# Side-chain substitutions in a nanobody against a cyclophilin-like protein

The target was a bacterial cyclophilin-like domain-containing protein.

Target sequence: MENVRIKLIVNGNEIFVRLDDNQASRDFLEMLPLTLTLEDFNNTEKIATLPNELSTKGLPSGYTPQVGDFSYYAPWGNISVFYKDFRYSNSLYKLGTIESGTEILGNLNNDFEVTIERAN

Starting nanobody, numbered sequentially along the chain: QVQLVESGGGLVQPGGSLRLSCAASGFTFSTSRMNWYRQVPGQGLEWVTSISPSGTTLYADSVKGRFTVSRDNPKSTVSLQMNSLKPEDTGVYYCMAVDTTKGIKFHWGQGTQVTVSS

Predicted starting complex, target first:
């Protein structure tokens, strides 16, 4: 899996994410397209639960997320889209990085629908 | 009414074992991810372990190999077997459910005290 991009469609805006090459990202890609409701969490990220678990086999368990990270939090079964840095989180797995448009997410004050599709 | 009720805490010597139980009601248990957290004196709330609806388990590094989480969906219970206990495991243990029936909701129990001391 190389050079894979997905897009998040929010209120007619497209936000592109470059996926990392790992098993969790491959499992996520196989679920697309998805329509989910993103909710704000802790004023640092937007989260949505996934319909199925992602395999985290062989991935480092936990890391320190940065602005623009697109991640999976296994204990709650959600994707996390970070629009601010956050501290080290155990069982957080990076799926990819937002290429542009992170600030659009941080400026949304309520729950919103997102459609997630392959970009290429 | 949502309830999570922990039991099985107590005083134990280092190297000992305890089994915690969490009884759930008032929400859809079988589709909820279940978690154990602990409040250690002088520290913040710490995630300990999780178990998915399908039985996939995750553990904090500090408890791997010593703790085992399990669930019984027909009985709506989650259990935590704690072996080889250490003084640093002392704290209040909380059961927590991630209920996704309508949005994400977090349900917390009241906690059970575990004290590891000689």
């Amino acid at each position: 899996m190389e050079n894979v991009r997905i897009k998040l469609i929010v209120n007619g805006n497209e936000i592109f994410v470059r996926l990392d090459d790992n098993q969790a990202s491959r499992d996520f890609l196989e679920m697309l397209p998805l329509t989910l409701t993103l909710e704000d969490f802790n004023n640092t990220e937007k989260i949505a639960t996934l319909p199925n678990e992602l395999s985290t086999k062989g991935l480092p368990s936990g890391y320190t997320p940065q602005v623009g990270d697109f991640s999976y939090y296994a204990p709650w079964g959600n994707i996390s889209v970070f629009y601010k840095d956050f501290r080290y989180s155990n069982s957080l797995y990076k799926l990819g990085t937002i290429e542009s448009g992170t600030e659009i997410l941080g400026n949304l004050n309520n729950d919103f629908e997102v459609t997630i599709e392959r970009a290429n | 009414q949502v309830q999570l009720v922990e039991s099985g805490g107590g005083l134990v010597q280092p190297g000992g074992s305890l089994r915690l139980s969490c009884a759930a009601s008032g929400f859809t248990f079988s589709t909820s991810r279940m978690n154990w957290y602990r409040q250690v004196p002088g520290q913040g709330l710490e995630w300990v372990t999780s178990i998915s609806p399908s039985g996939t388990t995750l553990y904090a590094d500090s408890v791997k190999g010593r703790f085992t989480v399990s669930r019984d969906n027909p009985k709506s219970t989650v259990s935590l077997q704690m072996n080889s206990l250490k003084p640093e495991d002392t704290g209040v243990y909380y059961c927590m459910a991630v209920d996704t029936t309508k949005g994400i909701k977090f349900h917390w129990g009241q906690g059970t005290q575990v004290t590891v001391s000689s």

Every structure and every verdict on binding came from prediction, not measurement.

## R33I/S50T

In the starting binder, Arg33 of CDR1 lay against target Trp76 and Gly77, and Ser50 of CDR2 against target Pro75. With R33I/S50T applied, predicted binding was greatly reduced. No reliable pose emerged. The β-branched side chains may have fitted this target loop poorly, but neither was tested alone.

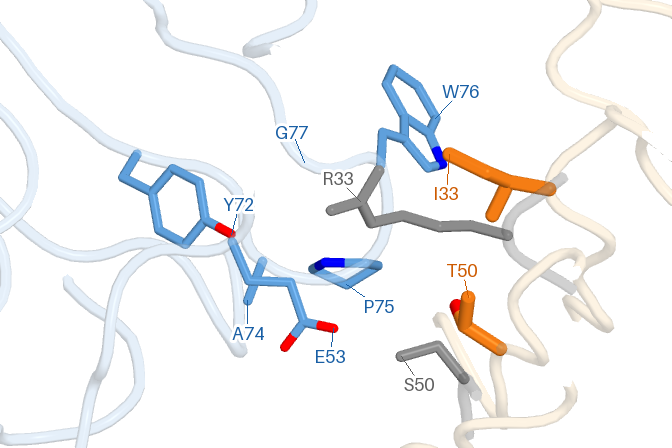
R33I/S50T beside target Pro75, Trp76 and Gly77, with old side chains gray, new ones orange and target residues blue. These views use one predicted model apiece and draw its polar contacts as dashes; a bond that most other predictions lack is treated as absent in the text.

## I104T/F106L

In the binder's CDR3, Ile104 touched target Ile47 and Thr49, while Phe106 touched target Trp76. When I104T/F106L was introduced, modelled binding weakened. Thr104 hydrogen-bonded to target Thr49 and, through backbone, to Glu39, and Leu106 still met Trp76. The new bonds may not have repaid the loss of nonpolar surface and an aromatic ring.

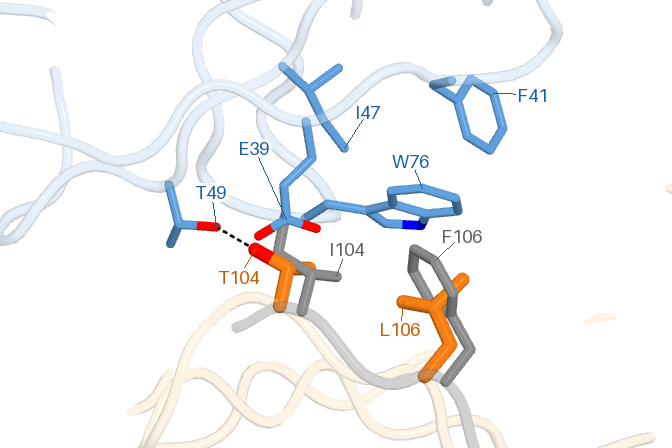
I104T/F106L with target Glu39, Ile47, Thr49 and Trp76.

## G103A

Binder Gly103 only grazed target Glu39. The binder bearing G103A underperformed the working design in the predictions. Alanine made no better contact, and neighboring Ile104 lost its packing against target Ile47, suggesting that the added methyl group shifted this version of CDR3.

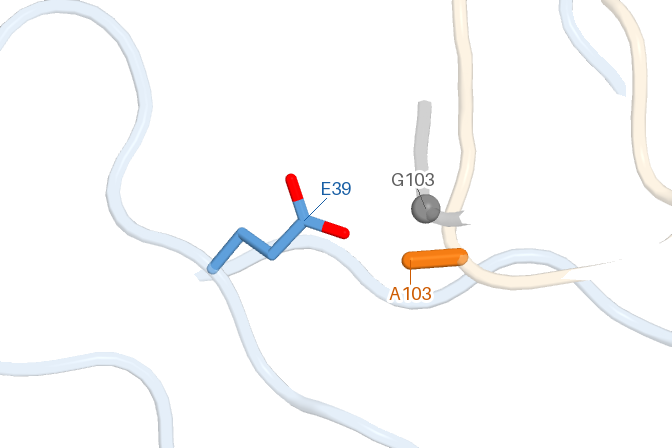
G103A near target Glu39.

## N35T/S50N/S54R

Binder Asn35 hydrogen-bonded to the backbone of target Pro75, Ser50 rested on that proline, and Ser54 hydrogen-bonded to target Glu53. The N35T/S50N/S54R variant was predicted to associate far less readily than the working design. It could not be placed with confidence, so disruption of those short polar contacts was only a possible cause.

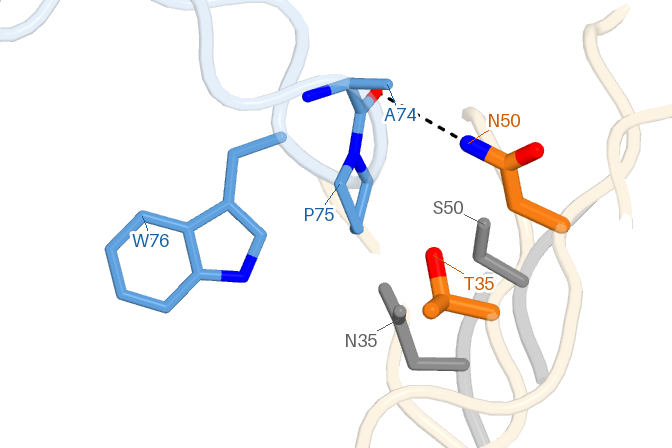
N35T/S50N beside target Ala74, Pro75 and Trp76.

## N35W/S54N

N35W/S54N again replaced the binder's hydrogen-bonding partners for target Pro75 and Glu53. Computed affinity fell steeply, and no dependable pose was found. Tryptophan may have been too bulky for the space Asn35 occupied, although S54N could also have contributed.

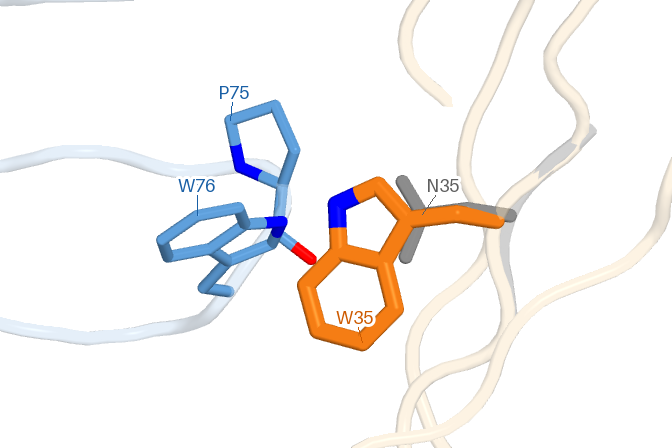
N35W superimposed on the earlier design's pose, with target Pro75 and Trp76.

## T100Q/I104T

Binder Thr100 and Ile104 both touched target Thr49, and Ile104 also reached Ile47. With T100Q/I104T applied, predicted binding was reduced. The pose was too uncertain for contacts to explain why. The starting sequence remained the working design.

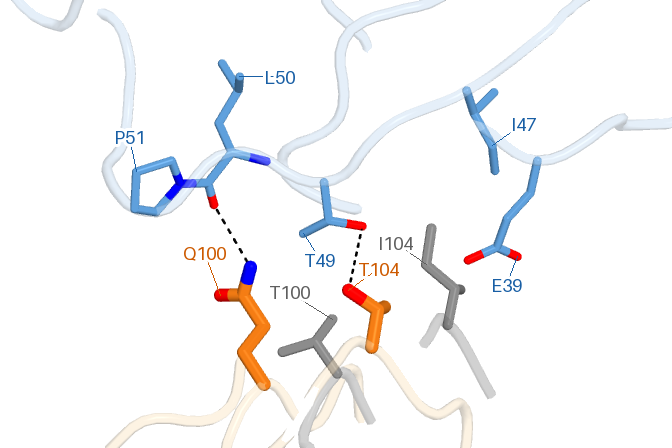
T100Q/I104T near target Ile47, Thr49 and Pro51.

## R33F/I104T

Here I104T, facing target Ile47 and Thr49, was paired with R33F, facing target Trp76 and Gly77. When both were introduced, modelled binding improved, and this variant became the working design.

Phe33 kept the arginine's partners and also packed against target Glu53 and Pro75, while Thr104 hydrogen-bonded to target Thr49. Target Glu53 gained a backbone hydrogen bond with binder Ser54 and lost its bond to binder Thr56. A flat ring plausibly suited the proline and tryptophan surface, though its share of the gain was not isolated.

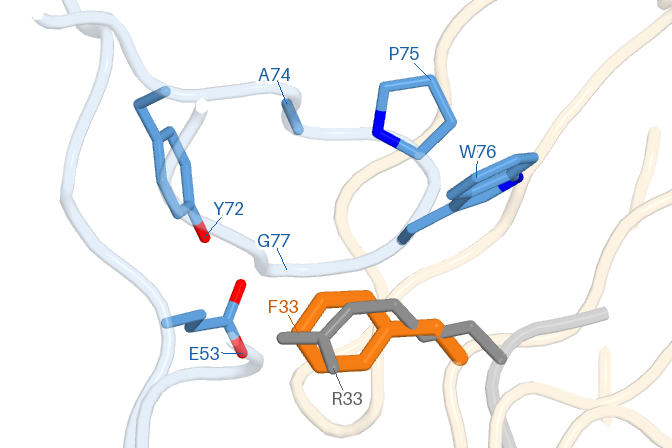
R33F among target Glu53, Pro75, Trp76 and Gly77.

## F33R/T101E

This variant returned binder Phe33, on target Glu53 and the Pro75 loop, to arginine, and replaced Thr101, which had no lasting contact. The binder bearing F33R/T101E was predicted to underperform the working design by a wide margin. Arg33 reached only target Trp76 and Gly77, although binder Thr56 regained its bond to Glu53. The lost aromatic packing probably mattered, but a new negative charge near an acidic surface may also have hurt.

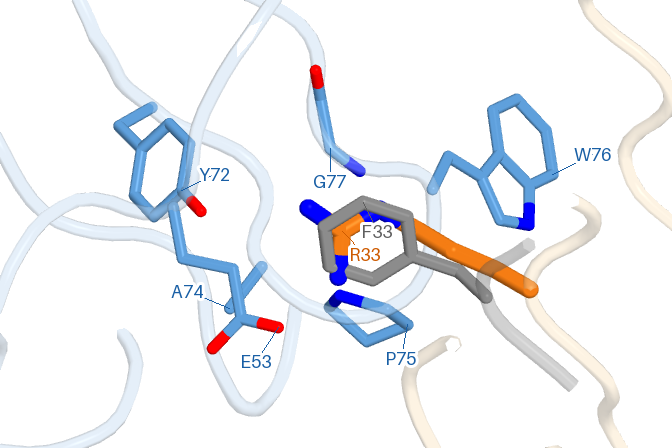
F33R with target Glu53, Pro75, Trp76 and Gly77.

## V98S

Val98, in the binder's CDR3, sat against target Trp76. The V98S variant was expected to associate much less readily than the working design. The binder adopted a different pose, in which Ser98 merely brushed target Asn13. Nonpolar contact with the tryptophan apparently helped to hold the original orientation.

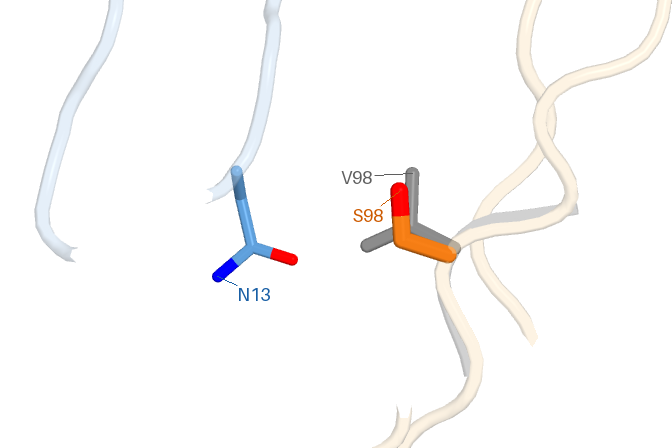
V98S near target Asn13, with the old binder superimposed on the new pose.

## T100K/G103A

Binder Thr100 touched target Thr49, whereas Gly103 now had no stable partner. The binder was modified through T100K/G103A, and its computed affinity rose. Both substitutions were carried forward.

Lys100 lay along target Thr49 and Pro51 and hydrogen-bonded to the Pro51 backbone, while Ala103 met target Thr37. Since G103A alone had been unfavorable in the starting design, either the lysine's longer reach outweighed it or alanine suited the altered CDR3 better.

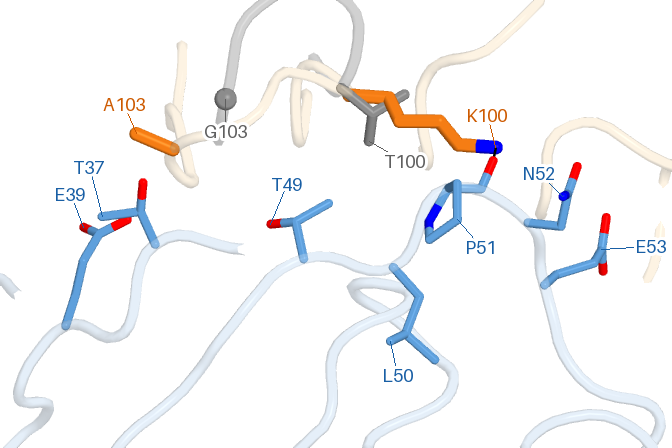
T100K/G103A with target Thr37, Thr49 and Pro51.

## F33M/L58E

Binder Phe33 covered target Glu53 and Pro75 through Gly77, and Leu58 of CDR2 covered target Ala74 and Pro75. With F33M/L58E applied, predicted binding was sharply reduced. No trustworthy pose resulted. Removing the ring and placing a carboxylate against a nonpolar patch were both plausible causes.

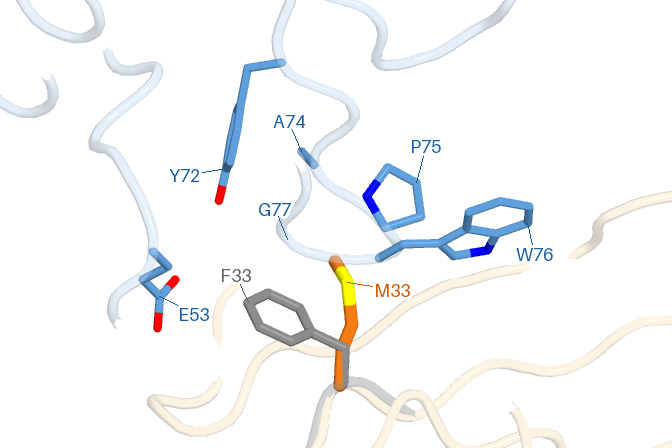
F33M overlaid on the earlier design's pose, beside target Glu53, Pro75 and Trp76.

## Y59S

Binder Tyr59 made only glancing contact with target Asn90. When Y59S was introduced, modelled binding stayed about the same. Serine found no steady partner, suggesting that this peripheral position contributed little. The working design kept tyrosine.

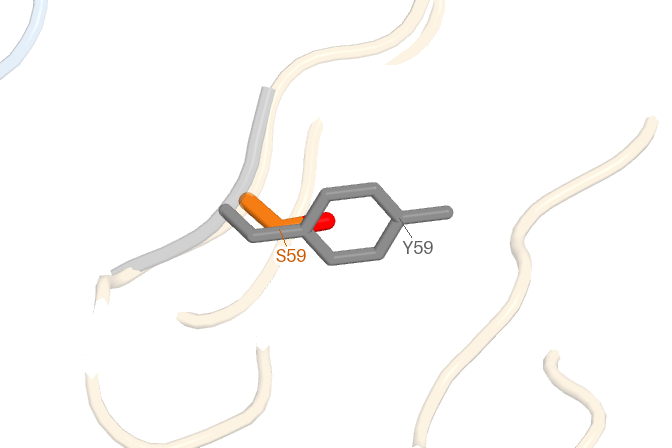
Y59S, with no target residue near enough to be drawn.

## S52Y/A103R

Binder Ser52 hydrogen-bonded to target Glu53, and Ala103 touched target Thr37. The binder bearing S52Y/A103R underperformed the working design in the predictions.

Tyr52 packed against target Glu53 and Ala74 and hydrogen-bonded to Tyr72 and the Ala74 backbone. Arg103 formed salt bridges with target Glu39 and Asp111, and binder Thr56 recovered its bond to Glu53. However, binder Phe33 lost contact with Glu53 and Pro75, and binder Ser54 lost its backbone bond to Glu53. The larger side chains may have gained their contacts at the expense of more valuable ones.

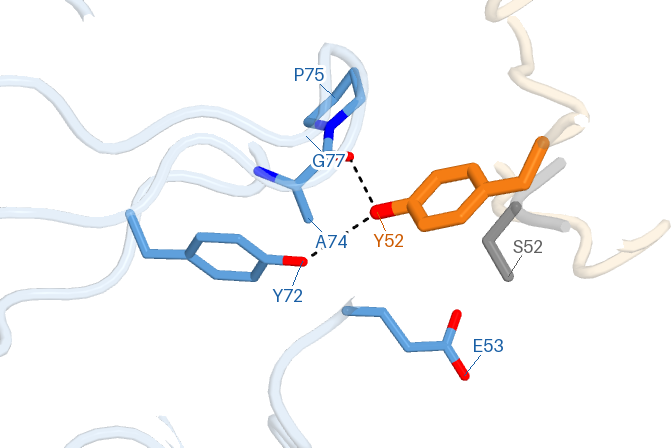
S52Y among target Glu53, Tyr72 and Ala74.

## F33S/L58D

Binder Phe33 and Leu58 both lay against the target loop around Pro75. The F33S/L58D variant was predicted to associate far less readily than the working design. Its placement was unresolved, but a small hydroxyl group and a short acid would probably have covered that nonpolar surface poorly.

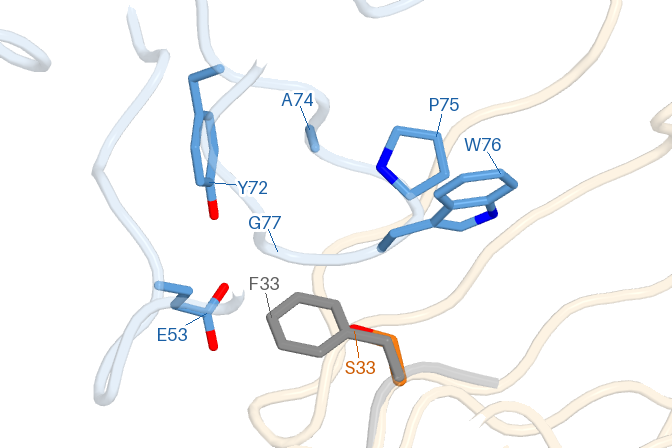
F33S laid onto the earlier design's pose, with target Pro75, Trp76 and Gly77.

## V98P

V98P replaced the binder valine that rested on target Trp76. Computed affinity rose, and the substitution joined the working design.

Pro98 preserved the tryptophan contact. Elsewhere, binder Lys102 formed salt bridges with target Glu39 and Asp111, and binder Asn35 packed against target Pro75, while binder Lys100 and Thr104 lost their hydrogen bonds to target Pro51 and Thr49, respectively. Unlike serine, proline kept the site nonpolar, and its restricted backbone may have set CDR3 in a more favorable shape.

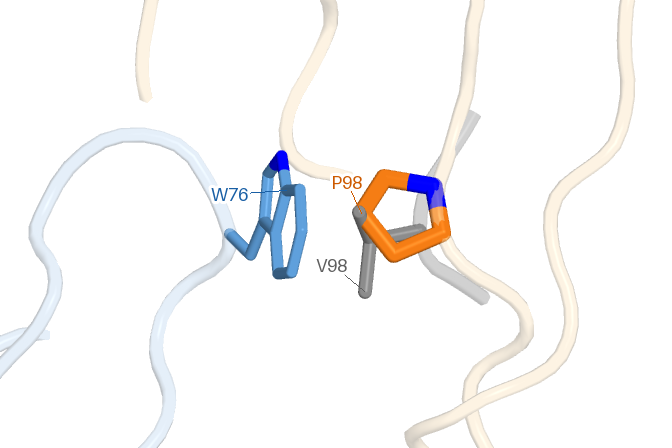
V98P beside target Trp76.

## F33Y/A103G

Binder Phe33 touched target Glu53 and the Pro75 loop. Ala103 by now lay against target Ile47 and Ala48 and made a backbone hydrogen bond with Glu39. With F33Y/A103G applied, predicted binding was greatly reduced.

Tyr33 held the loop but lost Glu53, which bonded to binder Thr56 again. The binder's Lys102 salt bridges and Asn35 packing disappeared. Glycine may have loosened CDR3, or the added hydroxyl may have fitted poorly; the two effects were not separated.

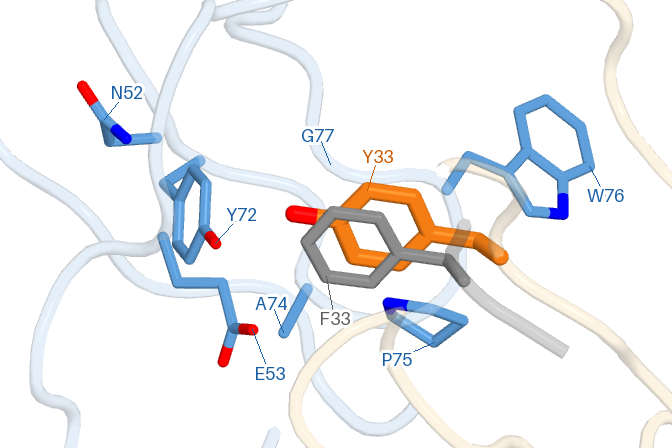
F33Y with target Glu53, Tyr72, Pro75 and Trp76.

## S50A/S52G/K105L

Binder Ser50 touched target Pro75, Ser52 hydrogen-bonded to target Glu53, and Lys105 had no persistent contact. When S50A/S52G/K105L was introduced, modelled binding improved, and all three substitutions were kept.

Ala50 stayed against Pro75, while Gly52 scarcely reached Glu53. Binder Thr56 hydrogen-bonded to that glutamate, and Leu58 gained contact with target Ser91. Smaller side chains may have let CDR2 settle more closely, although the contacts left any role of K105L unexplained.

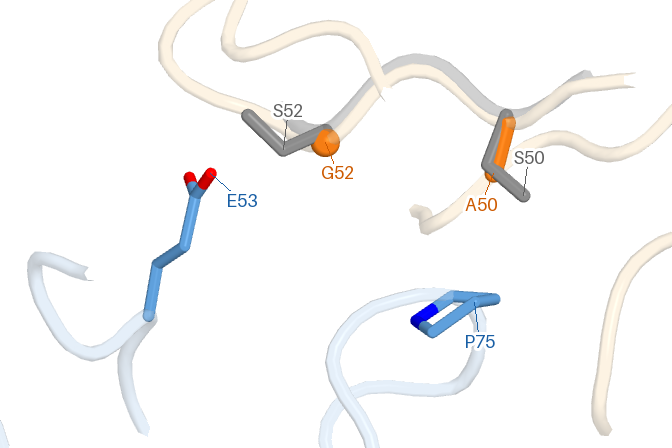
S50A/S52G beside target Glu53 and Pro75.

## The resulting design and what the predictions favored

The best design overall carried R33F/S50A/S52G/V98P/T100K/G103A/I104T/K105L. It was predicted to bind far better than the starting nanobody, with a confidently modelled interface.

Final sequence: QVQLVESGGGLVQPGGSLRLSCAASGFTFSTSFMNWYRQVPGQGLEWVTAIGPSGTTLYADSVKGRFTVSRDNPKSTVSLQMNSLKPEDTGVYYCMAPDKTKATLFHWGQGTQVTVSS

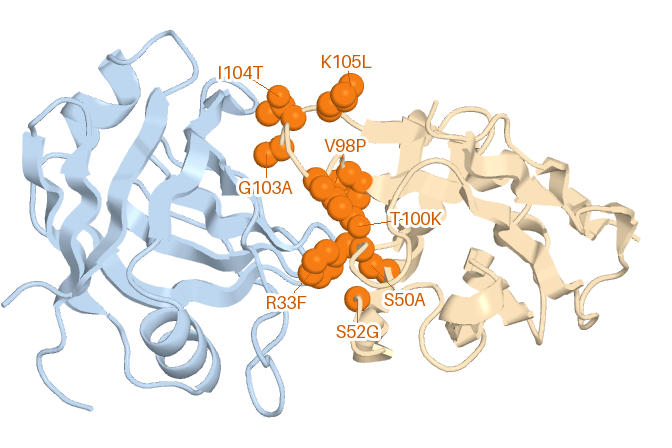
The whole final complex, with the target pale blue, the binder pale orange and side chains that differ from the start as orange spheres.

The predictions favored a largely nonpolar cradle around target Pro75 and Trp76. In the binder, Phe33 spanned both residues, Trp47, Ala50 and Leu58 covered the proline, and Met96, Pro98 and Phe106 surrounded the tryptophan. Binder Asn35 and Tyr37 added hydrogen bonds to the same loop. Among the retained substitutions, only V98P showed a predicted benefit in isolation.

Beside this core, the predictions favored polar partners for the target's acidic residues. Binder Ser54 and Thr56 bonded to target Glu53, with a small residue at binder position 52. In CDR3, Lys102 paired with target Glu39 and Asp111, while Ala103 and Thr104 bonded to Glu39 and packed against target Ile47.

The predictions disfavored serine at binder position 98. They also disfavored variants that replaced Phe33, Asn35, Ser54 or Phe106, enlarged positions 50 or 52, or put an acid at 58, although each of those substitutions came with others. New hydrogen bonds and salt bridges did not ensure better predicted binding when packing on the Pro75 and Trp76 loop was lost.